# Substitutions in a minibinder against glutathione S transferase O2

The binder, a helical protein of 69 residues, covered a surface of glutathione S transferase O2 (isoform A, from the melanogaster group of fruit flies) formed by several helices and their neighbouring loops. This surface mixed aromatic and aliphatic side chains with charged groups and exposed backbone. All structures and binding outcomes described here came from computation, and none was measured.

Target sequence: MALPQKHFKRGSTKPELPEDGVPRFFSMAFCPFSHRVRLMLAAKHIEHHKIYVDLIEKPEWYKDFSPLGKVPALQLTGVKDQPTLVESLIIAEYLDQQYPQTRLFPTDPLQKALDKILIERFAPVVSAIYPVLTCNPNAPKDAIPNFENALDVFEVELGKRGTPYFAGQHIGIVDYMIWPWFERFPSMKINTEQKYELDTKRFEKLLKWRDLMTQDEVVQKTALDVQLHAEFQKSKTLGNPQYDIAFKGTP

Starting binder sequence: SAEARLRSMSISEQVRFLAALLRELQRRNGGGGDLEAELSAFADSASGDDESIRRSLMNIFRRIRRRMS

Structure prediction before any mutation:
Amino acid sequence: MALPQKHFKRGSTKPELPEDGVPRFFSMAFCPFSHRVRLMLAAKHIEHHKIYVDLIEKPEWYKDFSPLGKVPALQLTGVKDQPTLVESLIIAEYLDQQYPQTRLFPTDPLQKALDKILIERFAPVVSAIYPVLTCNPNAPKDAIPNFENALDVFEVELGKRGTPYFAGQHIGIVDYMIWPWFERFPSMKINTEQKYELDTKRFEKLLKWRDLMTQDEVVQKTALDVQLHAEFQKSKTLGNPQYDIAFKGTP
Amino acid sequence: SAEARLRSMSISEQVRFLAALLRELQRRNGGGGDLEAELSAFADSASGDDESIRRSLMNIFRRIRRRMS
Repeated sequence: MALPQKHFKRGSTKPELPEDGVPRFFSMAFCPFSHRVRLMLAAKHIEHHKIYVDLIEKPEWYKDFSPLGKVPALQLTGVKDQPTLVESLIIAEYLDQQYPQTRLFPTDPLQKALDKILIERFAPVVSAIYPVLTCNPNAPKDAIPNFENALDVFEVELGKRGTPYFAGQHIGIVDYMIWPWFERFPSMKINTEQKYELDTKRFEKLLKWRDLMTQDEVVQKTALDVQLHAEFQKSKTLGNPQYDIAFKGTP
Repeated sequence: SAEARLRSMSISEQVRFLAALLRELQRRNGGGGDLEAELSAFADSASGDDESIRRSLMNIFRRIRRRMS
């Protein structure tokens, strides 16, 4: 049974949550860290209930599931005491270990460690994207160069690996854990005055990789349209984030 | 005081107020893009509980005021 497609707010009544052993996924639709978990759940064909939470006006009842008010959160209702997992990379690793038929981490310990290190090396890109996304004509003059310099690390690494995906010949954990931010990049062309897009020569390998990622069924099933991303970013710039934009055009 | 006024607002009112104040800072000084990025990050990933968010928003407010003085 599907829960409402809306972000629950302060003052809302807690919805009736099924007691059926199916995990409960608490998220915000545009959150890139929640997006990591959506990709894992889709890749592993894991049935789950979806509960969306407004992050600026969190419902009072949400702390009963996530004491620090964080998303993503995955409550394991089929486990004694129904523990809630938090932290996107912790959740991702748990799911990969629990559902090994669709393993996304390398089995070799050194390769696994190197992939986890590479995911951590993405943090500078995560930090650098927000000044570019703000659509502010007075953004720091170094915002785009800083973003590009952070992204160069990944262009170089893909070249060193010499594979279509960071994980090898097939899509894997690194690809899914960095994808949420790449899905958002095209909104920069819509929203920035410069109509910014990635340089096709400088980022040739990443752009080929992006095109492959967009053909992936899991990526497609979890995607939000670029126009929705652009519209959401504009709402944030006005100080009035419109989370339910994510559900425009859905039945 | 200005801080007391901010504290009396809901979190959503605080976010709207700070976004407007950042636009004014940018109009006057051409700065504040880093603070706007911080405000945007709260909307995307909400790091912490309401008390933590309120502390972060107050910190942003104080930094805006220092740059406008």

In the starting model, binder helix 2 touched target Ile56, Glu57, Asn136, Thr237 and Gly239. Helix 3 ran past target Phe33, Tyr130 and Lys236, and the following loop met target Lys58 and Leu68. Each round modified the baseline, meaning the best design so far. Residues below belong to the binder unless assigned to the target.

## Round 1: S12A/Q26S/E36A/F61L

In the S12A/Q26S/E36A/F61L variant, predicted recognition of the target was far poorer than in the baseline. Ser12 had hydrogen-bonded to target Glu57, and Gln26 and Glu36 to target Asn136, while Phe61 had no stable contact. Alanine cannot make side-chain hydrogen bonds and serine has little reach, which may explain the loss. The variant could not be placed reliably, however, and no single substitution could be blamed.

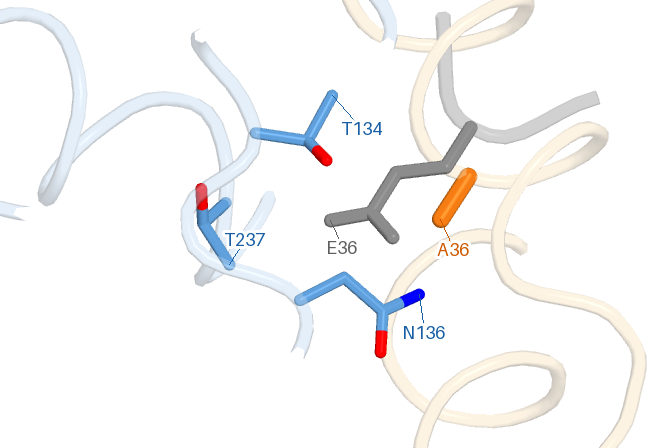
E36A overlaid on the baseline pose, with the old side chain gray, the new one orange and target Thr134, Asn136 and Thr237 blue. These views use one predicted model apiece and draw its polar contacts as dashes; the description keeps to bonds found in a majority of the models.

## Round 2: F42Y/S45N

The F42Y/S45N variant was predicted to bind much less strongly than the baseline. In helix 3, Phe42 had grazed target Leu55 and Ile56, whereas the more polar Tyr42 made no lasting contact. Asn45 kept serine's packing against target Phe33 and added a hydrogen bond to target Tyr130. These small changes did not explain so large a loss.

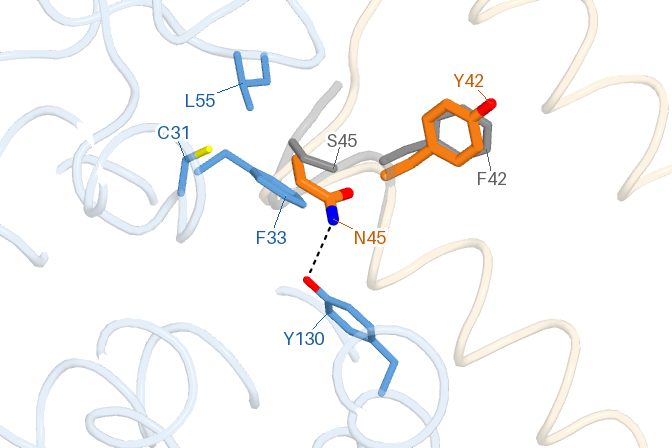
F42Y/S45N with target Cys31, Phe33, Leu55 and Tyr130.

## Round 3: D49A

The D49A substitution severely compromised predicted affinity. Asp49, in the loop after helix 3, had shared a backbone-to-backbone hydrogen bond with target Leu68, and the variant had no dependable binding position. Alanine can form the same bond, so the aspartate side chain may have mattered indirectly, perhaps by shaping the loop.

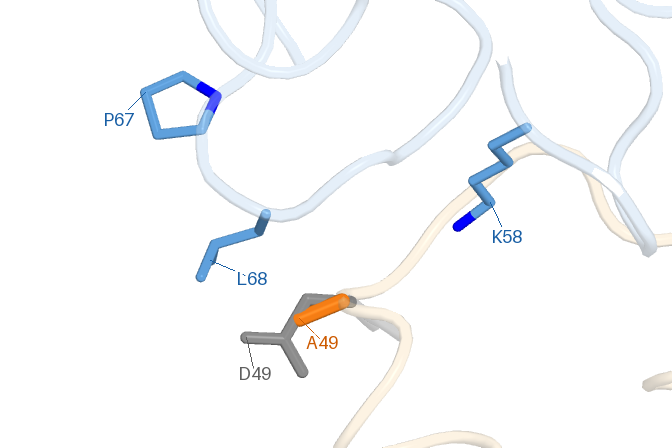
D49A overlaid on the baseline pose, with target Lys58, Pro67 and Leu68.

## Round 4: G30L/S40N

The modelled complex bearing G30L/S40N was likely about as tight as the baseline's. Leu30 lost glycine's faint loop contact with target Asn138. In helix 3, Ser40 had hydrogen-bonded to target Lys236; Asn40 packed against that lysine, bonded to it through the backbone and also reached the backbone of target Thr237. The extra contacts brought no net benefit, and the starting design remained the baseline.

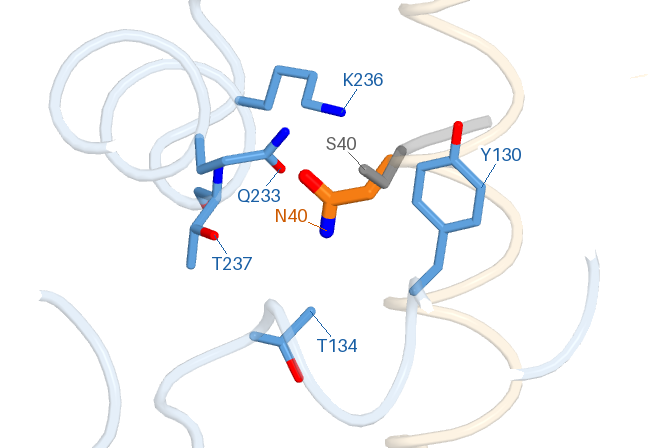
S40N with target Tyr130, Thr134, Lys236 and Thr237.

## Round 5: R23K/D34E/D44E/A46I

Once R23K/D34E/D44E/A46I was introduced, the predicted interaction weakened sharply. Arg23 had hydrogen-bonded to the backbone of target Thr237, and Asp44 had combined a hydrogen bond to target Tyr130 with a salt bridge to target Lys236. Asp34 and Ala46 had made only marginal contacts. Every charge was conserved, suggesting a problem of length or shape, but the new geometry was too uncertain to locate it.

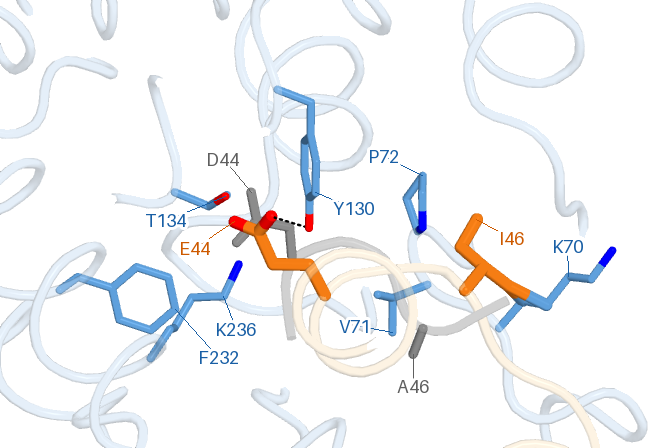
D44E/A46I with target Lys70, Val71, Tyr130 and Lys236.

## Round 6: R16K/I53M

In the R16K/I53M variant, predicted recognition improved over the baseline. In helix 4, Ile53 had only brushed target Leu55 and Lys58, whereas Met53 packed against that lysine. In helix 2, Lys16 lost arginine's backbone hydrogen bond with target Gly239, and Val15 lost its packing against target Ile56. Flexible methionine may fit well along the target lysine's hydrocarbon stem, although neither substitution was tested alone. Both were carried forward.

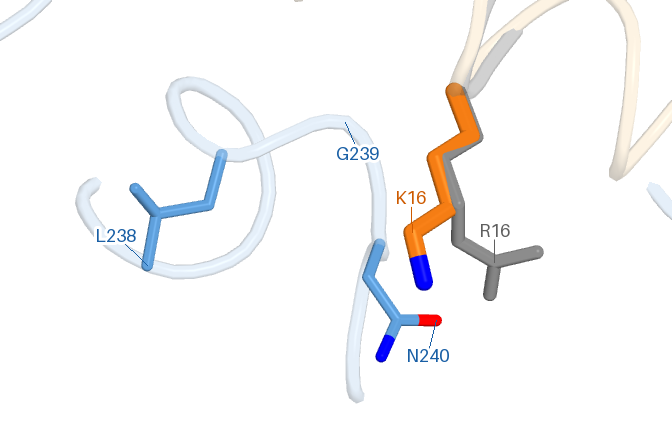
R16K with target Leu238, Gly239 and Asn240.

## Round 7: A43I

The A43I variant was predicted to bind more strongly than the baseline. Ala43, in helix 3, had rested against target Lys236 and Pro241, with a backbone hydrogen bond to target Tyr243. Isoleucine kept these contacts and also packed against the tyrosine, probably filling space that a methyl group left open. Val15 regained target Ile56, and Ser40 gained packing against target Tyr130. This variant became the baseline.

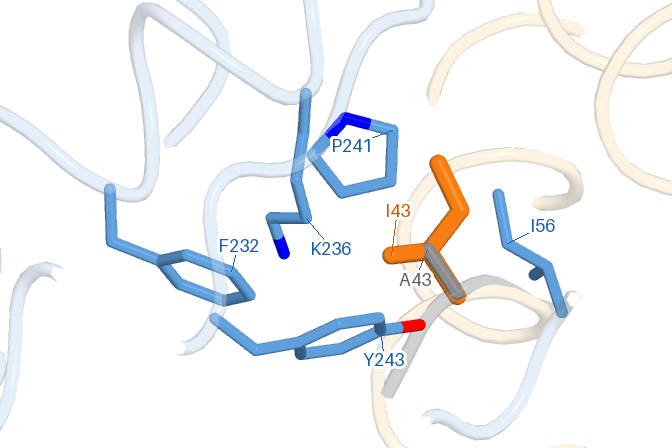
A43I with target Lys236, Pro241 and Tyr243.

## Round 8: S12A/A41F/S47D/D50E

The S12A/A41F/S47D/D50E substitutions boosted predicted affinity. Ala41 had packed only against target Tyr130, while Phe41 also reached target Phe33, giving helix 3 a ring against both aromatics. Ala12 traded serine's hydrogen bond to target Glu57 for a backbone bond with target Ile56. Elsewhere, Ala46 gained packing against target Leu55, and Phe42 lost it against target Ile56.

The acidic substitutions looked less favorable. Asp47 still lay against target Lys70 but brought a negative charge near target Glu87, and Glu50 lost aspartate's salt bridge to target Arg10. Better packing may have outweighed these costs, but the contributions were not separated. All four substitutions were kept.

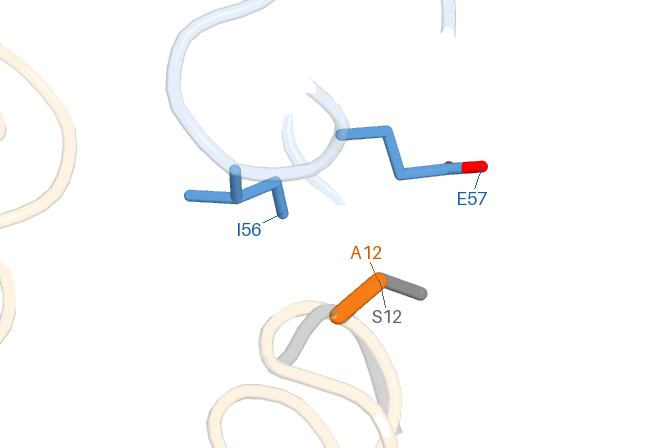
S12A with target Ile56 and Glu57.

## Round 9: V15L/A37P

The modelled complex bearing V15L/A37P was likely far looser than the baseline's. Val15 had contacted target Ile56 and Gly239, and Ala37 had sat against target Tyr130 and Pro131. No trustworthy arrangement emerged for the variant. Proline lacks an amide hydrogen and may have distorted helix 3, though the larger leucine could also have contributed.

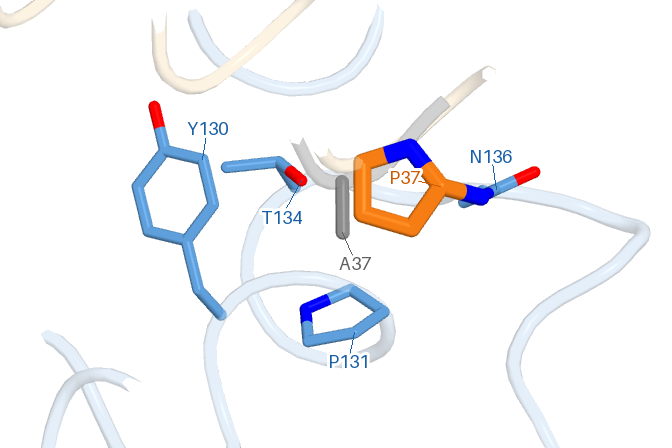
A37P with target Tyr130, Pro131, Thr134 and Asn136.

## Round 10: G30Q/D44Q/D47V/G48W

Once G30Q/D44Q/D47V/G48W was introduced, the predicted interaction weakened greatly. Neutral glutamine could not replace the salt bridge from Asp44 to target Lys236. Bulky hydrophobic residues also entered the loop where Asp47 had met target Lys70 and the Gly48 backbone had bonded to target Lys58; Gly30 had been peripheral. Lost charge and loop strain were both plausible causes, but the variant's contacts could not be established.

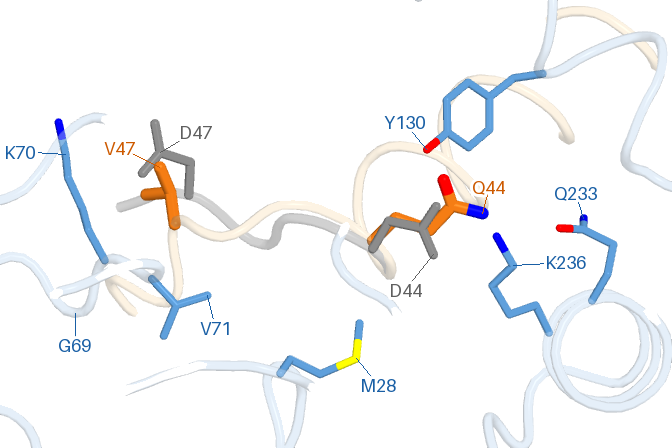
D44Q/D47V overlaid on the baseline pose, with target Gly69, Lys70, Tyr130 and Lys236.

## Round 11: R23L/A37G/D44P/A46T

In the R23L/A37G/D44P/A46T variant, predicted recognition was far poorer than in the baseline. The polar groups linking Arg23 to target Thr237 and Asp44 to target Tyr130 and Lys236 were removed, as was the Ala37 methyl against target Tyr130 and Pro131. Threonine added bulk where Ala46 had met target Leu55. Glycine and proline may also have destabilized helix 3, although the bound arrangement remained uncertain.

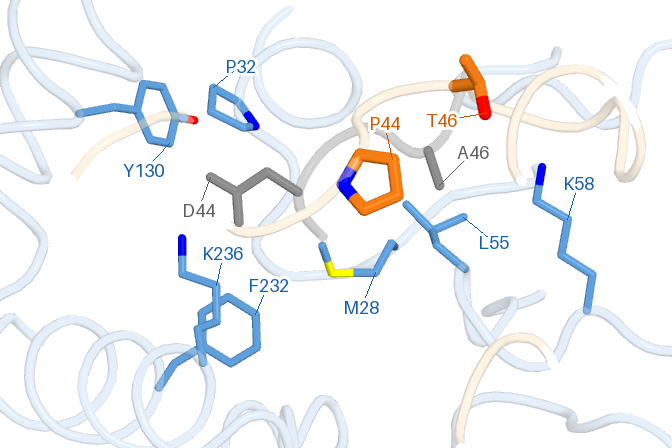
D44P/A46T overlaid on the baseline pose, with target Leu55, Lys58, Tyr130 and Lys236.

## Round 12: V15Y/D34W/E36L/F41Y

The V15Y/D34W/E36L/F41Y variant was predicted to bind less strongly than the baseline. Tyr15 gave up valine's contact with target Ile56 and reached target Lys236 and Pro241, hydrogen-bonding to the lysine's backbone. Trp34 spread over target Pro131, Pro140 and Ala143, and Tyr41 kept phenylalanine's aromatic partners. However, Leu36 lost the hydrogen bond to target Asn136, and Ile43 lost its bond to target Tyr243. The added bulk apparently did not compensate.

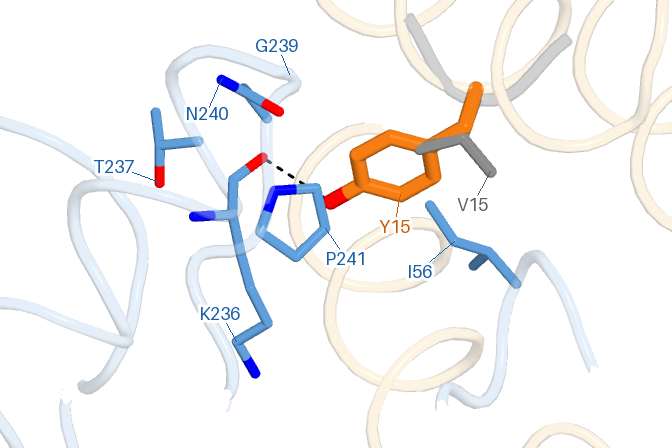
V15Y with target Ile56, Lys236, Gly239 and Pro241.

## Round 13: S40V/D49F

The S40V/D49F substitutions severely compromised predicted affinity. Val40 packed more widely and made a backbone bond to target Tyr130, but lost serine's hydrogen bond to target Lys236. Phe49 lay across target Lys58, Tyr62, Lys63, Leu68 and Gly69, without the former backbone bond to that leucine. As in round 3, the result was consistent with a need for Asp49, although S40V could have shared the blame.

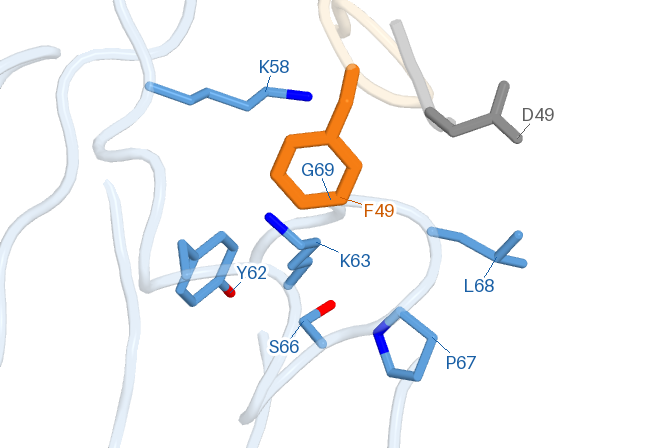
D49F with target Lys58, Tyr62, Lys63, Leu68 and Gly69.

## Round 14: Q26Y/G30A/E36S/D44L

The modelled complex bearing Q26Y/G30A/E36S/D44L was likely much looser than the baseline's. Besides the peripheral Gly30, the round replaced Gln26 and Glu36, both hydrogen-bond partners of target Asn136. Leu44 resembled aspartate in shape but offered nothing polar to target Tyr130 or Lys236. These losses probably mattered, though the variant could not be positioned with certainty.

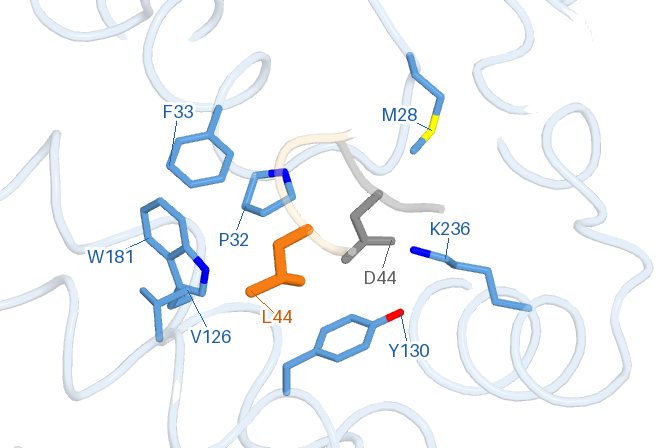
D44L with target Pro32, Phe33, Tyr130 and Lys236.

## Round 15: G33T/F41W

Once G33T/F41W was introduced, the predicted interaction weakened. Thr33 packed against target Pro131 and Pro140, where glycine had made little contact. Trp41 retained target Phe33 and Tyr130 and added target Val126. Meanwhile, Glu36 lost packing against target Thr134, as did Ala46 against target Leu55, suggesting that the larger side chains shifted helix 3.

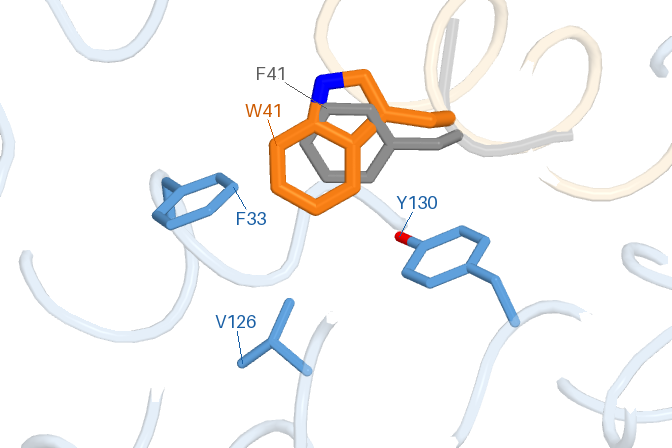
F41W with target Phe33, Val126 and Tyr130.

## Round 16: I11S/E36S/D44S/M53E

In the I11S/E36S/D44S/M53E variant, predicted recognition fell far below the baseline's. Ser11 still touched target Ile56, and Glu53 replaced methionine's packing with a salt bridge to target Lys58. Ser36, however, no longer bonded to target Asn136. Ser44 made only a hydrogen bond to target Lys236, losing the salt bridge and the contacts with target Pro32 and Tyr130. Short, neutral serines seemed poor replacements for the two carboxylates.

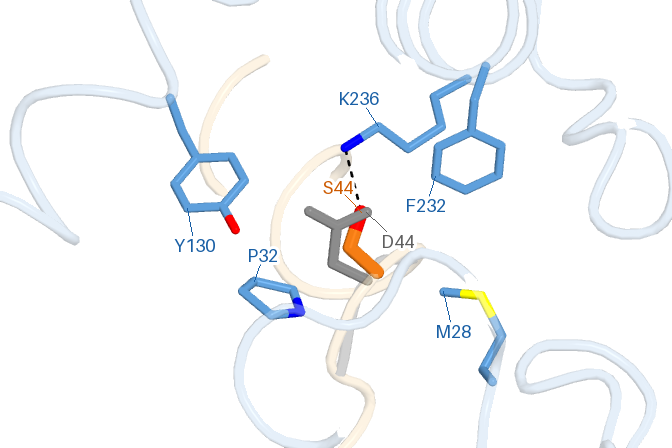
D44S with target Pro32, Tyr130 and Lys236.

## Round 17: I11M/E36G/S45E/D49E

The I11M/E36G/S45E/D49E variant was predicted to bind much less strongly than the baseline. Met11 only skimmed target Ile56, Gly36 lost the bond to target Asn136, and Glu45 stayed against target Phe33. Glu49 kept aspartate's charge but lost the backbone bond with target Leu68. Charge alone may therefore be insufficient there, although the other substitutions clouded this inference.

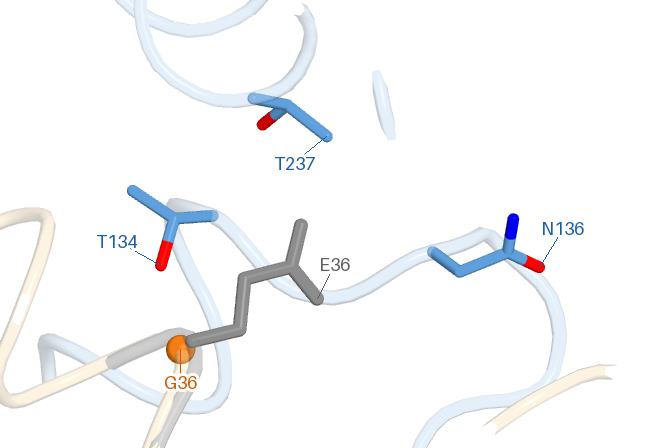
E36G with target Thr134, Asn136 and Thr237.

## Round 18: G48Q

The G48Q substitution compromised predicted affinity. Gln48 preserved glycine's backbone hydrogen bond to target Lys58, and Asp47 no longer lay near the like charge of target Glu87, so the contacts did not explain the decline. Glycine may have allowed a loop conformation that larger residues adopt less easily, which would also fit round 10.

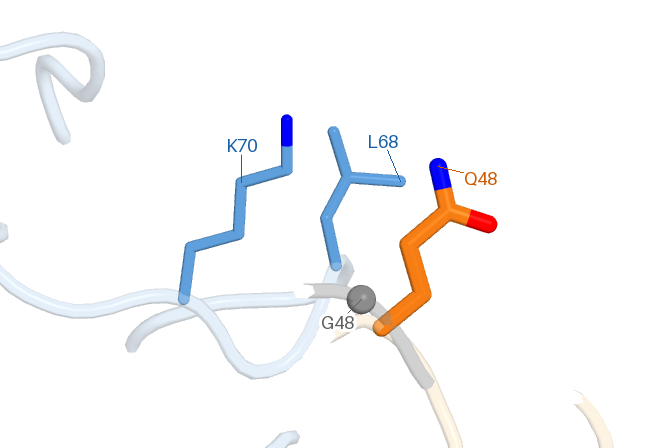
G48Q with target Leu68 and Lys70.

## The best design and the target's preferences

The best design was that of round 8, carrying S12A/R16K/A41F/A43I/S47D/D50E/I53M. It was predicted to bind far better than the starting design, with a confidently modelled interface.

Final binder sequence: SAEARLRSMSIAEQVKFLAALLRELQRRNGGGGDLEAELSFFIDSADGDEESMRRSLMNIFRRIRRRMS

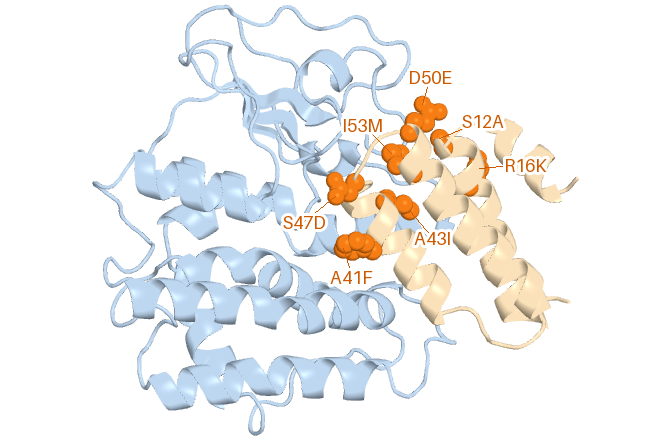
The final complex, with the target pale blue, the binder pale orange and side chains that differ from the start as orange spheres.

The predictions favored a helix 3 that combined fitted hydrophobic packing with specific polar contacts. Isoleucine at position 43, against target Lys236, Pro241 and Tyr243, was the only gain traced to a single substitution. Phe41 against target Phe33 and Tyr130, a small Ala12 beside target Ile56 and a flexible Met53 along target Lys58 each belonged to a favorable combination.

The polar preferences were for Asp44 between target Tyr130 and Lys236, Gln26 and Glu36 at target Asn136, and Arg23 at the backbone of target Thr237. Every replacement of these fared worse, though always alongside other substitutions. Single substitutions directly supported keeping Gly48 and Asp49, whose backbones held the loop to target Lys58 and Leu68.

The predictions disfavored variants that resized or neutralized Asp44 or Asp49, put proline or glycine within helix 3, or gained bulky contacts at the expense of existing hydrogen bonds and packing.